# Editing a minibinder against Blastocystis PSF3

The target was the DNA replication complex GINS protein PSF3 from Blastocystis.

Target sequence: MDTQEEGITPLHDPNYDYYSIDNILEEDVLLKVKTVSPIPHASILRESDESGVIPAETEIELPGWIAIPLLRNHYVELVEPKQFGSQFLTQLWAEPTAVNIRFKCSSFYELGSRYAQLTQNPSLLILLLRTFLDRSQMISRVANSKFDKDNTDMLLRLTDSEQLLFQRFVSDVREERRWWSAKLSDSSYTNDQFVAKRSRTSSLVP

Starting minibinder sequence: MKKKRKKILNEIKKIEKYLDDDDKEIKDILRKLRRLINNDKVSRAIDDFYESHSLRDALNYILKKQKKKKKKKKKK

In silico complex, binder last:
Amino acid sequence: MDTQEEGITPLHDPNYDYYSIDNILEEDVLLKVKTVSPIPHASILRESDESGVIPAETEIELPGWIAIPLLRNHYVELVEPKQFGSQFLTQLWAEPTAVNIRFKCSSFYELGSRYAQLTQNPSLLILLLRTFLDRSQMISRVANSKFDKDNTDMLLRLTDSEQLLFQRFVSDVREERRWWSAKLSDSSYTNDQFVAKRSRTSSLVP
Amino acid sequence: MKKKRKKILNEIKKIEKYLDDDDKEIKDILRKLRRLINNDKVSRAIDDFYESHSLRDALNYILKKQKKKKKKKKKK
Repeated sequence: MDTQEEGITPLHDPNYDYYSIDNILEEDVLLKVKTVSPIPHASILRESDESGVIPAETEIELPGWIAIPLLRNHYVELVEPKQFGSQFLTQLWAEPTAVNIRFKCSSFYELGSRYAQLTQNPSLLILLLRTFLDRSQMISRVANSKFDKDNTDMLLRLTDSEQLLFQRFVSDVREERRWWSAKLSDSSYTNDQFVAKRSRTSSLVP
Repeated sequence: MKKKRKKILNEIKKIEKYLDDDDKEIKDILRKLRRLINNDKVSRAIDDFYESHSLRDALNYILKKQKKKKKKKKKK
């Protein structure tokens, strides 16, 4: 029976090195939570040192690696971020490529995926995937076109992840252009179009 | 490079086994993903995005949901 365990990637290093920098950057993504009960010894969670206690019903922003254990143990509750309210999500459903997602959240997909998982919201996950795919197609189209003002304005509306994606698309386009430039200067390279033109010229000679 | 694109296509194939006529939105999403992945110019960038952003998580969630739906239908 061939199960094809292709999910196992052939990484040379341990998986903890695989995530070291990206995990640190994504864990800087702050989740807004509200305390359910007072939290003692909280000076490590925020810079207020005067009491060391965060009162109940206090809204704070925590990195995900701190927030998730506190959510799991019911010390805090999630507060719905504004960018995942129904008004913004309805706008995204209607026009995923026109919305300025960067203005609302520069790490929209990372925070959105985490929030959707924490709230068990499959509709949000599907919206995130659809939005990403539609915008990736637009980003690919812009990367293949001339640099102009309208394309520059579009890029300013992209999340950090989408700007990185754009840079990778541009790099691939540059490699293709270099490859074609090298081919055009290589006189040993032949194709049927070139040979057909020589044949037409030869038939005219005699 | 082609190995990561094949991995994503296999994940899509797994999900498609559990789709029926009612899953038009998911089918449309997967069709768009196939189109982008099969574009050689963008394939490498999509592979990296798959690993470093929530695309893998979204696809795994869809697969898990569709397996659960089919399992429930099989009990009937």

All structures and effects on binding described here were predicted by computer, and none was measured.

Step 1. With glutamate 25 to methionine and lysine 32 to proline, the binder ranked below the parent sequence, here the starting design, in predicted binding. Neither version could be placed reliably on the target, so contacts offered no explanation. Both edits lay in helix 2, where proline, which lacks a backbone hydrogen bond donor, may have disturbed the fold.

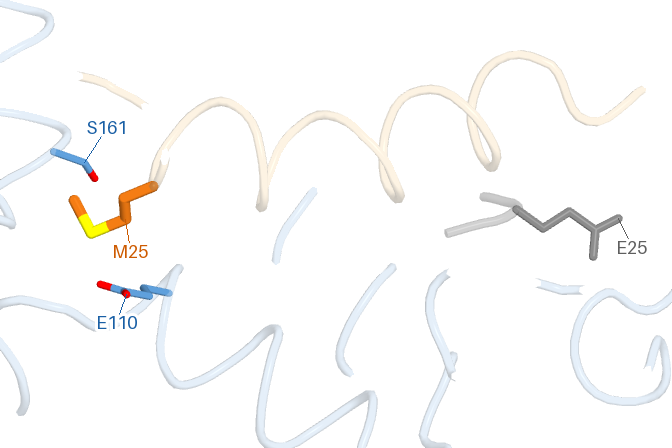
Glutamate 25 to methionine and target Glu110 and Ser161, with the old side chain in gray, the new one in orange and target residues in blue. Throughout, dashed lines are the polar contacts of just the one model drawn; a bond that most other predictions lack is treated as absent in the text.

Step 2. Lysine 32 to tryptophan, leucine 33 to glutamine and lysine 65 to arginine were assessed together, and the computed verdict was a loss. Again, no dependable binding arrangement emerged. The edit at position 65 in helix 4 conserved charge, while helix 2 gave up both a positive charge and an aliphatic side chain, but their effects could not be separated.

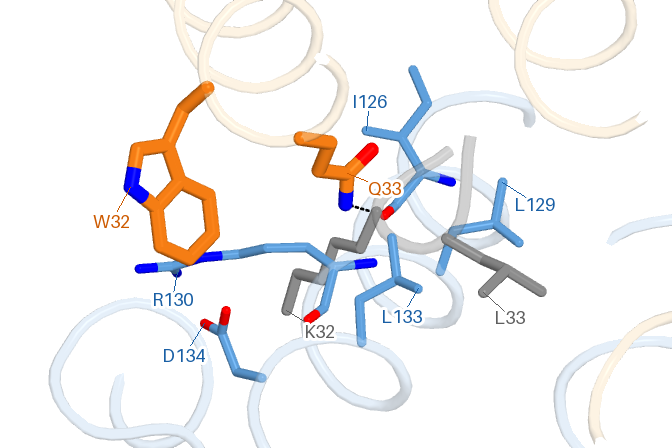
Lysine 32 to tryptophan and leucine 33 to glutamine, with target Ile126, Leu129, Arg130, Leu133 and Asp134.

Step 3. Alanine 45 to proline, glutamate 51 to alanine and tyrosine 61 to alanine were together predicted to weaken binding. The binder's position remained uncertain, leaving no contacts to compare. Proline may have distorted helix 3, although the alanines introduced in helices 3 and 4 could also have contributed.

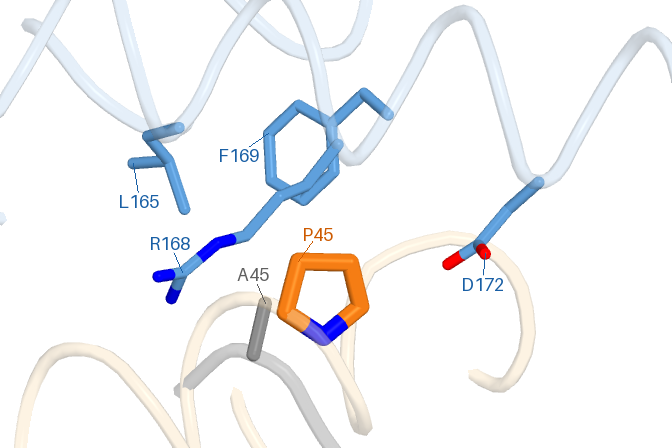
Alanine 45 to proline, with target Leu165, Arg168, Phe169 and Asp172.

Step 4. The combination of lysine 2 to aspartate, histidine 53 to asparagine and lysine 65 to isoleucine helped predicted binding. The binder now settled into a well-defined position, with Ile65 in helix 4 resting against target Pro122, a natural pairing of nonpolar surfaces. Binder Asp2 in helix 1 and Asn53 in helix 3 made no consistent target contact. Ile65 was thus a plausible but unproven contributor, and all three edits entered the parent sequence.

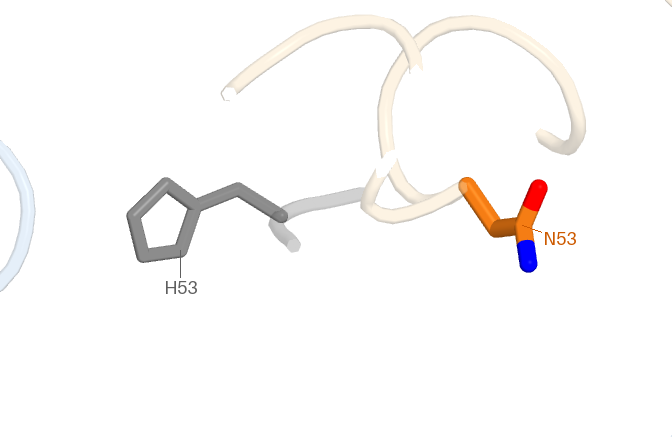
Histidine 53 to asparagine, with no target residue near enough to draw.

Step 5. Lysine 41 to isoleucine, leucine 55 to aspartate and asparagine 60 to lysine were expected to make the binder far less potent than the parent sequence. Previously, binder Lys41 in a loop had touched target Asn144, and Leu55 in helix 4 had met target Leu129, while binder Asn60 had no regular partner. The variant lost its defined placement, possibly because a charged aspartate was poorly suited to lying against a leucine.

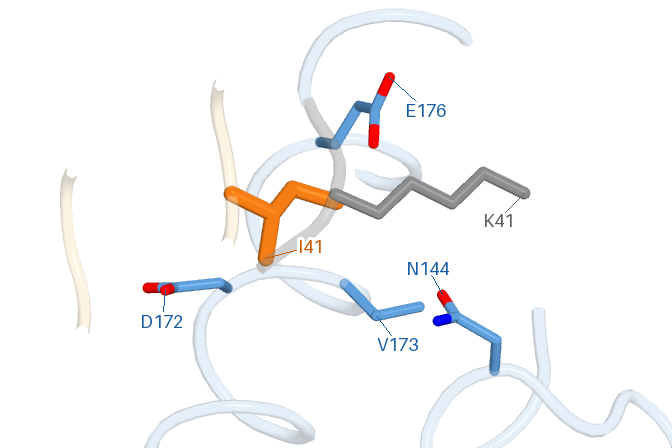
Lysine 41 to isoleucine, with target Asn144, Asp172, Val173 and Glu176.

Step 6. With alanine 58 to aspartate and tyrosine 61 to valine, both in helix 4, the binder ranked far above the parent sequence in predicted binding. Asp58 kept alanine's contact with target Leu129, reached Leu125, and hydrogen bonded to target Ser113 and Gln117. Val61 touched target Gln117 and Leu125, as tyrosine had. The binder shifted, bringing its Phe49 against target Leu164 and Leu165 and its Ile65 against target Gln120. Aspartate may have satisfied polar groups beside a hydrophobic patch while the smaller valine allowed a closer fit. Both edits were carried forward.

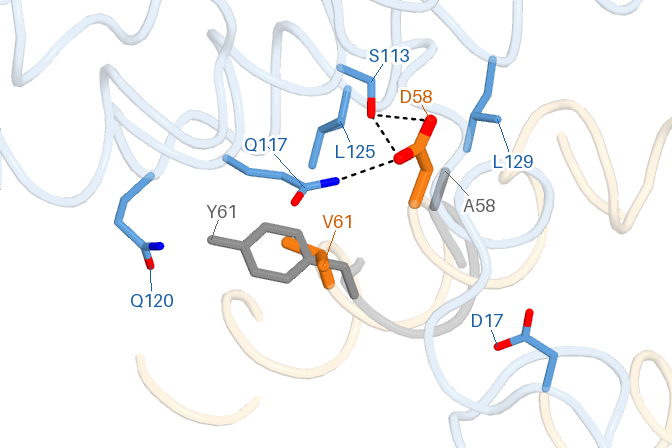
Alanine 58 to aspartate and tyrosine 61 to valine, with target Ser113, Gln117, Gln120, Leu125 and Leu129.

Step 7. For lysine 32 to asparagine, the computed verdict was a large loss. Binder Lys32 had lain against target Leu133 and formed a salt bridge with target Asp134, whereas the variant could not be positioned with confidence. The short, neutral asparagine probably replaced neither lysine's hydrocarbon stem nor its charged tip.

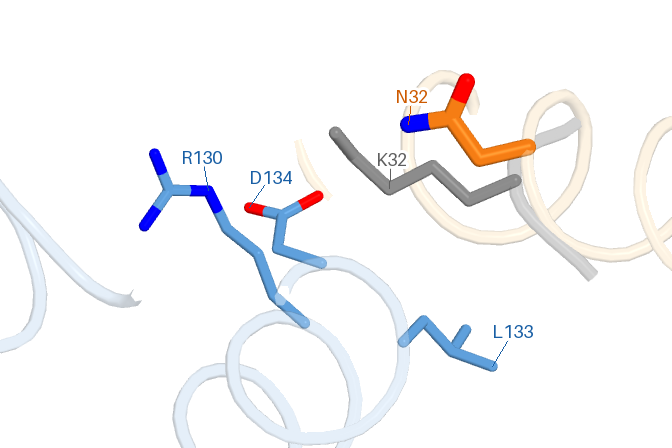
Lysine 32 to asparagine, with target Arg130, Leu133 and Asp134.

Step 8. Lysine 7 to leucine was predicted to weaken binding greatly. Neither side chain at this helix 1 position consistently touched the target. Nevertheless, the binder moved, and its Glu25, Lys32 and Leu36 lost their packing against target Ile126, Leu133 and Ser136, respectively. Contacts at the edited position did not explain the result.

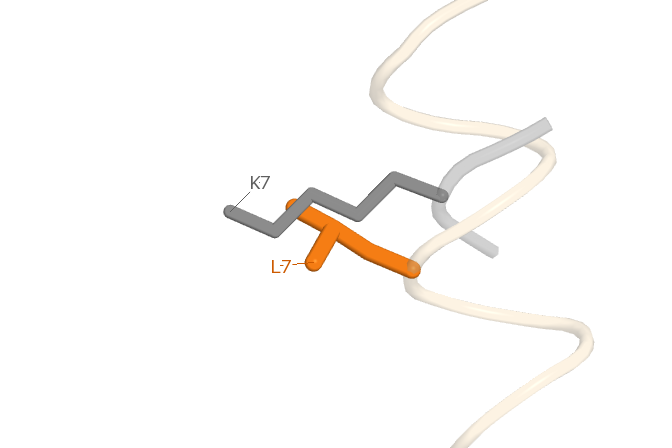
Lysine 7 to leucine, with no target residue close enough to show.

Step 9. The arginine 35 to phenylalanine edit helped binding in the model. Arg35 in helix 2 had only grazed target Gln137, whereas Phe35 packed against it, and binder Val42 gained a contact with target Glu176. Although glutamine is polar, its methylene groups and flat amide offer a surface that a ring may have covered better than a flexible arginine. Phe35 joined the parent sequence.

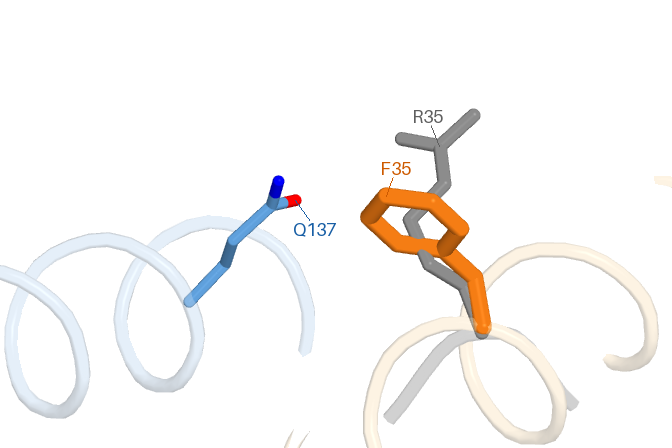
Arginine 35 to phenylalanine, with target Gln137.

Step 10. Lysine 32 to arginine and aspartate 48 to histidine were expected to leave the binder much less potent. Arg32 retained the salt bridge to target Asp134, but His48 in helix 3 lost the one aspartate had made to target Arg168. As the binder shifted, its Phe35 and Leu36 lost their packing around target Gln137. Binder Arg44 paired with target Asp172 but also approached the like charge of target Arg168. Either edit could have been costly.

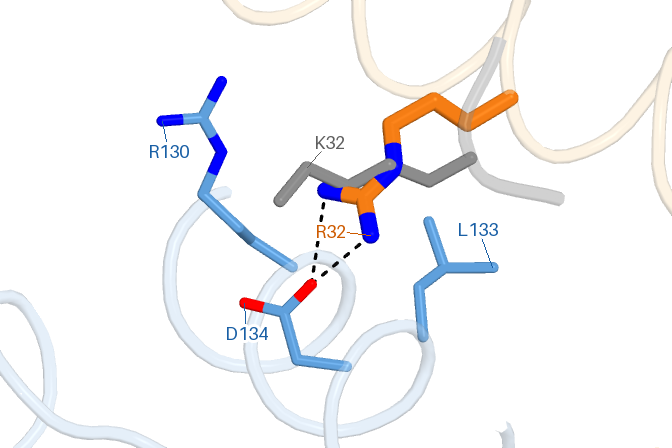
Lysine 32 to arginine, with target Arg130, Leu133 and Asp134.

Step 11. With arginine 5 to lysine, isoleucine 46 to threonine and asparagine 60 to lysine, predicted binding fell below that of the parent sequence. Binder positions 5 and 60 had no lasting target contacts before or after. Ile46 in helix 3 had nestled against target Leu165 and Phe169, but Thr46 merely brushed Phe169, and the neighboring binder loop exchanged contacts as the complex rearranged. The smaller, polar threonine probably covered this hydrophobic patch less well.

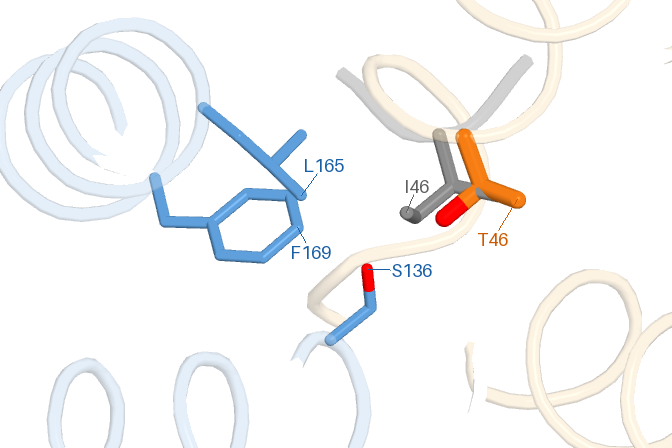
Isoleucine 46 to threonine, with target Ser136, Leu165 and Phe169.

Step 12. Glutamine 66 to tyrosine was evaluated, and the prediction was a large loss. Gln66 in helix 4 had skimmed target Pro122, and tyrosine added only a faint contact with target Ile126. The binder moved and gained contacts, including a salt bridge from its Lys41 to target Glu176, but its Lys32 and Phe35 came off target Leu133 and Gln137. The new interactions apparently did not compensate for that packing.

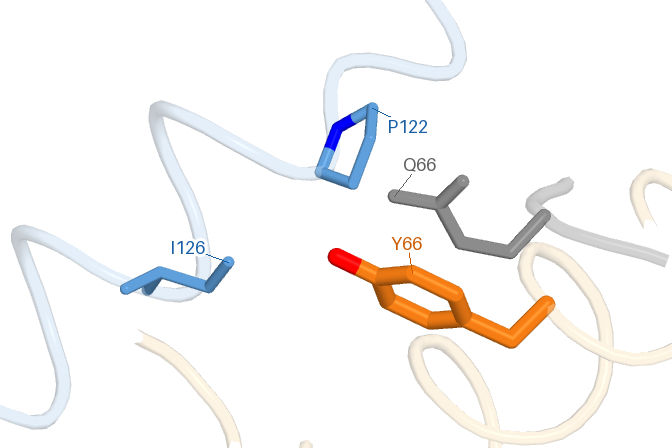
Glutamine 66 to tyrosine, with target Pro122 and Ile126.

Step 13. Leucine 36 to isoleucine and lysine 64 to arginine were predicted to weaken binding sharply. Leu36 in helix 2 had contacted target Ser136 and Gln137, whereas Ile36 met Leu133 and Gln137. Neither residue at binder position 64 steadily engaged the target. The binder shifted, and its Glu25, Lys32 and Phe35 lost earlier packing contacts, though others formed. Isoleucine branches closer to the backbone than leucine, which may have changed how the helix sat, but this edit was not tested alone.

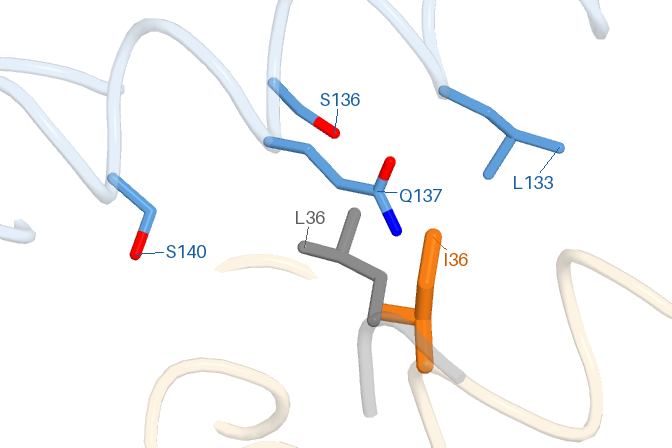
Leucine 36 to isoleucine, with target Leu133, Ser136, Gln137 and Ser140.

Step 14. On its own, lysine 32 to arginine badly hurt predicted binding. Arg32 still touched target Leu133 and paired with Asp134, yet binder Phe35 lost target Gln137, and binder Leu36 lost target Ser136 and Gln137. The broader charged group may have disturbed the fit farther along helix 2. This edit was enough to reproduce the large loss of step 10, leaving the cost of the histidine in that step unknown.

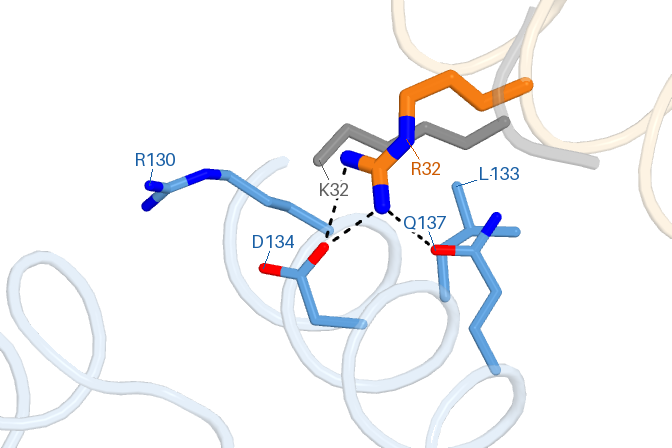
Lysine 32 to arginine, with target Arg130, Leu133, Asp134 and Gln137.

Step 15. Glutamate 25 to tryptophan, aspartate 40 to lysine and leucine 59 to asparagine were expected to render the binder far less potent. In the parent sequence, Glu25 had leaned on target Ile126, while loop residue Asp40 and helix 4 residue Leu59 lightly touched target Phe169 and Leu129, respectively. The variant had no reliable placement, so contacts could not distinguish among added bulk, reversed charge and lost hydrophobicity as causes.

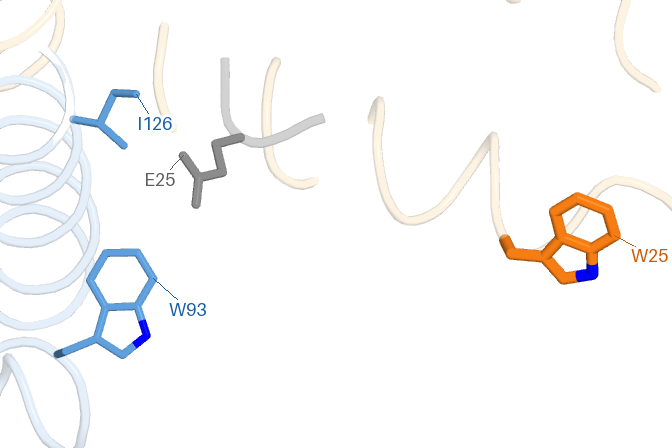
Glutamate 25 to tryptophan, with target Trp93 and Ile126.

Step 16. With aspartate 58 to asparagine, the binder ranked about level with the parent sequence in predicted binding. Despite a shift in position, Asn58 kept the hydrogen bond to target Ser113 and the packing against target Leu125 and Leu129, while losing the bond to target Gln117. This suggested that neither that bond nor the negative charge was essential. The parent sequence retained Asp58.

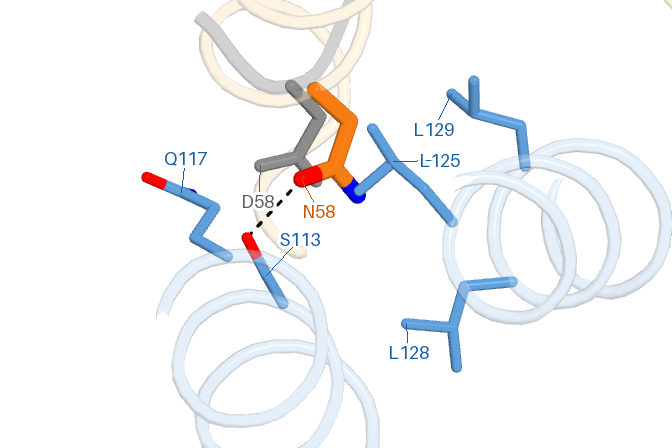
Aspartate 58 to asparagine, with target Ser113, Gln117, Leu125, Leu128 and Leu129.

Step 17. For alanine 45 to glycine and aspartate 48 to threonine, the computed verdict was a large loss. Ala45 had fitted against target Arg168 and Phe169, whereas Gly45 made only glancing contacts. Thr48 touched target Arg168 but could not replace aspartate's salt bridge. The binder moved, and its Val42, Ser43 and Ile46 lost packing against target Glu176, Asp172 and Leu165, respectively. A missing methyl group, a missing charge and a less stable helix 3 may all have contributed.

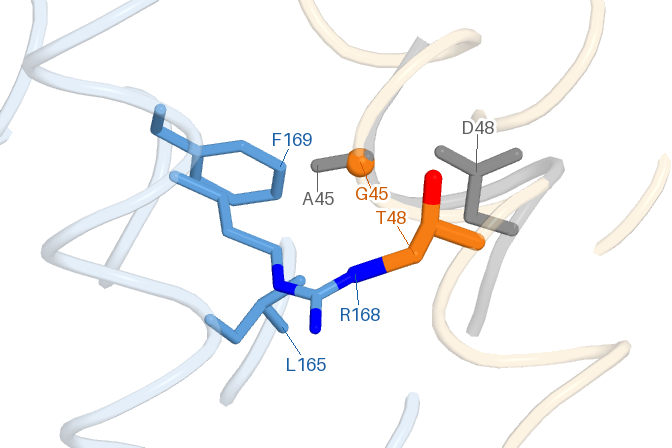
Alanine 45 to glycine and aspartate 48 to threonine, with target Leu165, Arg168 and Phe169.

The best design came from step 9 and ranked far above the start in predicted binding, with a confidently modelled interface. It carried Asp2, Asn53 and Ile65 from step 4, Asp58 and Val61 from step 6, and Phe35 from step 9.

Final sequence: MDKKRKKILNEIKKIEKYLDDDDKEIKDILRKLRFLINNDKVSRAIDDFYESNSLRDDLNVILKIQKKKKKKKKKK

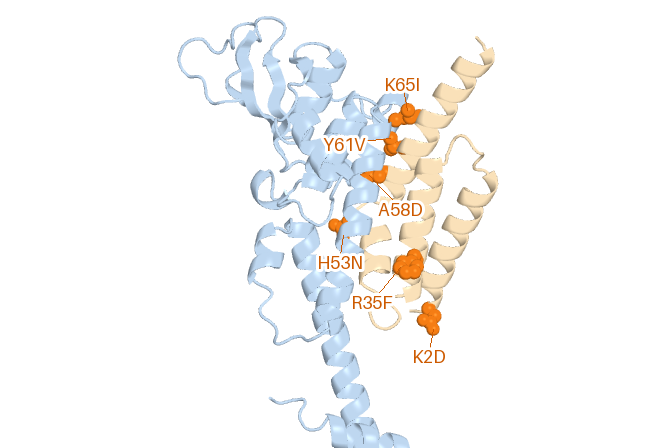
The whole final complex, with the target in pale blue, the binder in pale orange and side chains that differ from the start as orange spheres.

The predictions favored a binder that covered the target's hydrophobic helical surfaces and met the polar groups beside them. In helix 2, Glu25, Ile29 and Leu33 lay along target Ile126, Leu129 and Leu133. Position 32 favored lysine, paired with target Asp134, while an aromatic ring at 35 and probably leucine at 36 suited target Gln137.

In the loop and helix 3, Ser43 hydrogen bonded to target Asp172, and acidic Asp48 paired with target Arg168. Small Ala45 and hydrophobic Ile46 met target Phe169, and Phe49 met target Phe132. In helix 4, nonpolar Leu55, Val61, Ile62 and Ile65 covered the patch around target Pro122, Leu125 and Leu129, and position 58 accepted either aspartate or asparagine as a short hydrogen bonding partner for target Ser113. Many of these preferences rested on modelled contacts or combined edits alone.

The predictions argued against proline or glycine in the contacting helices, polar replacements at binder positions 46 and 55, tyrosine at 66 and leucine at 7. They also favored preserving the fit of helix 2 against target Leu133, Ser136 and Gln137, which even an edit as conservative as lysine 32 to arginine disrupted.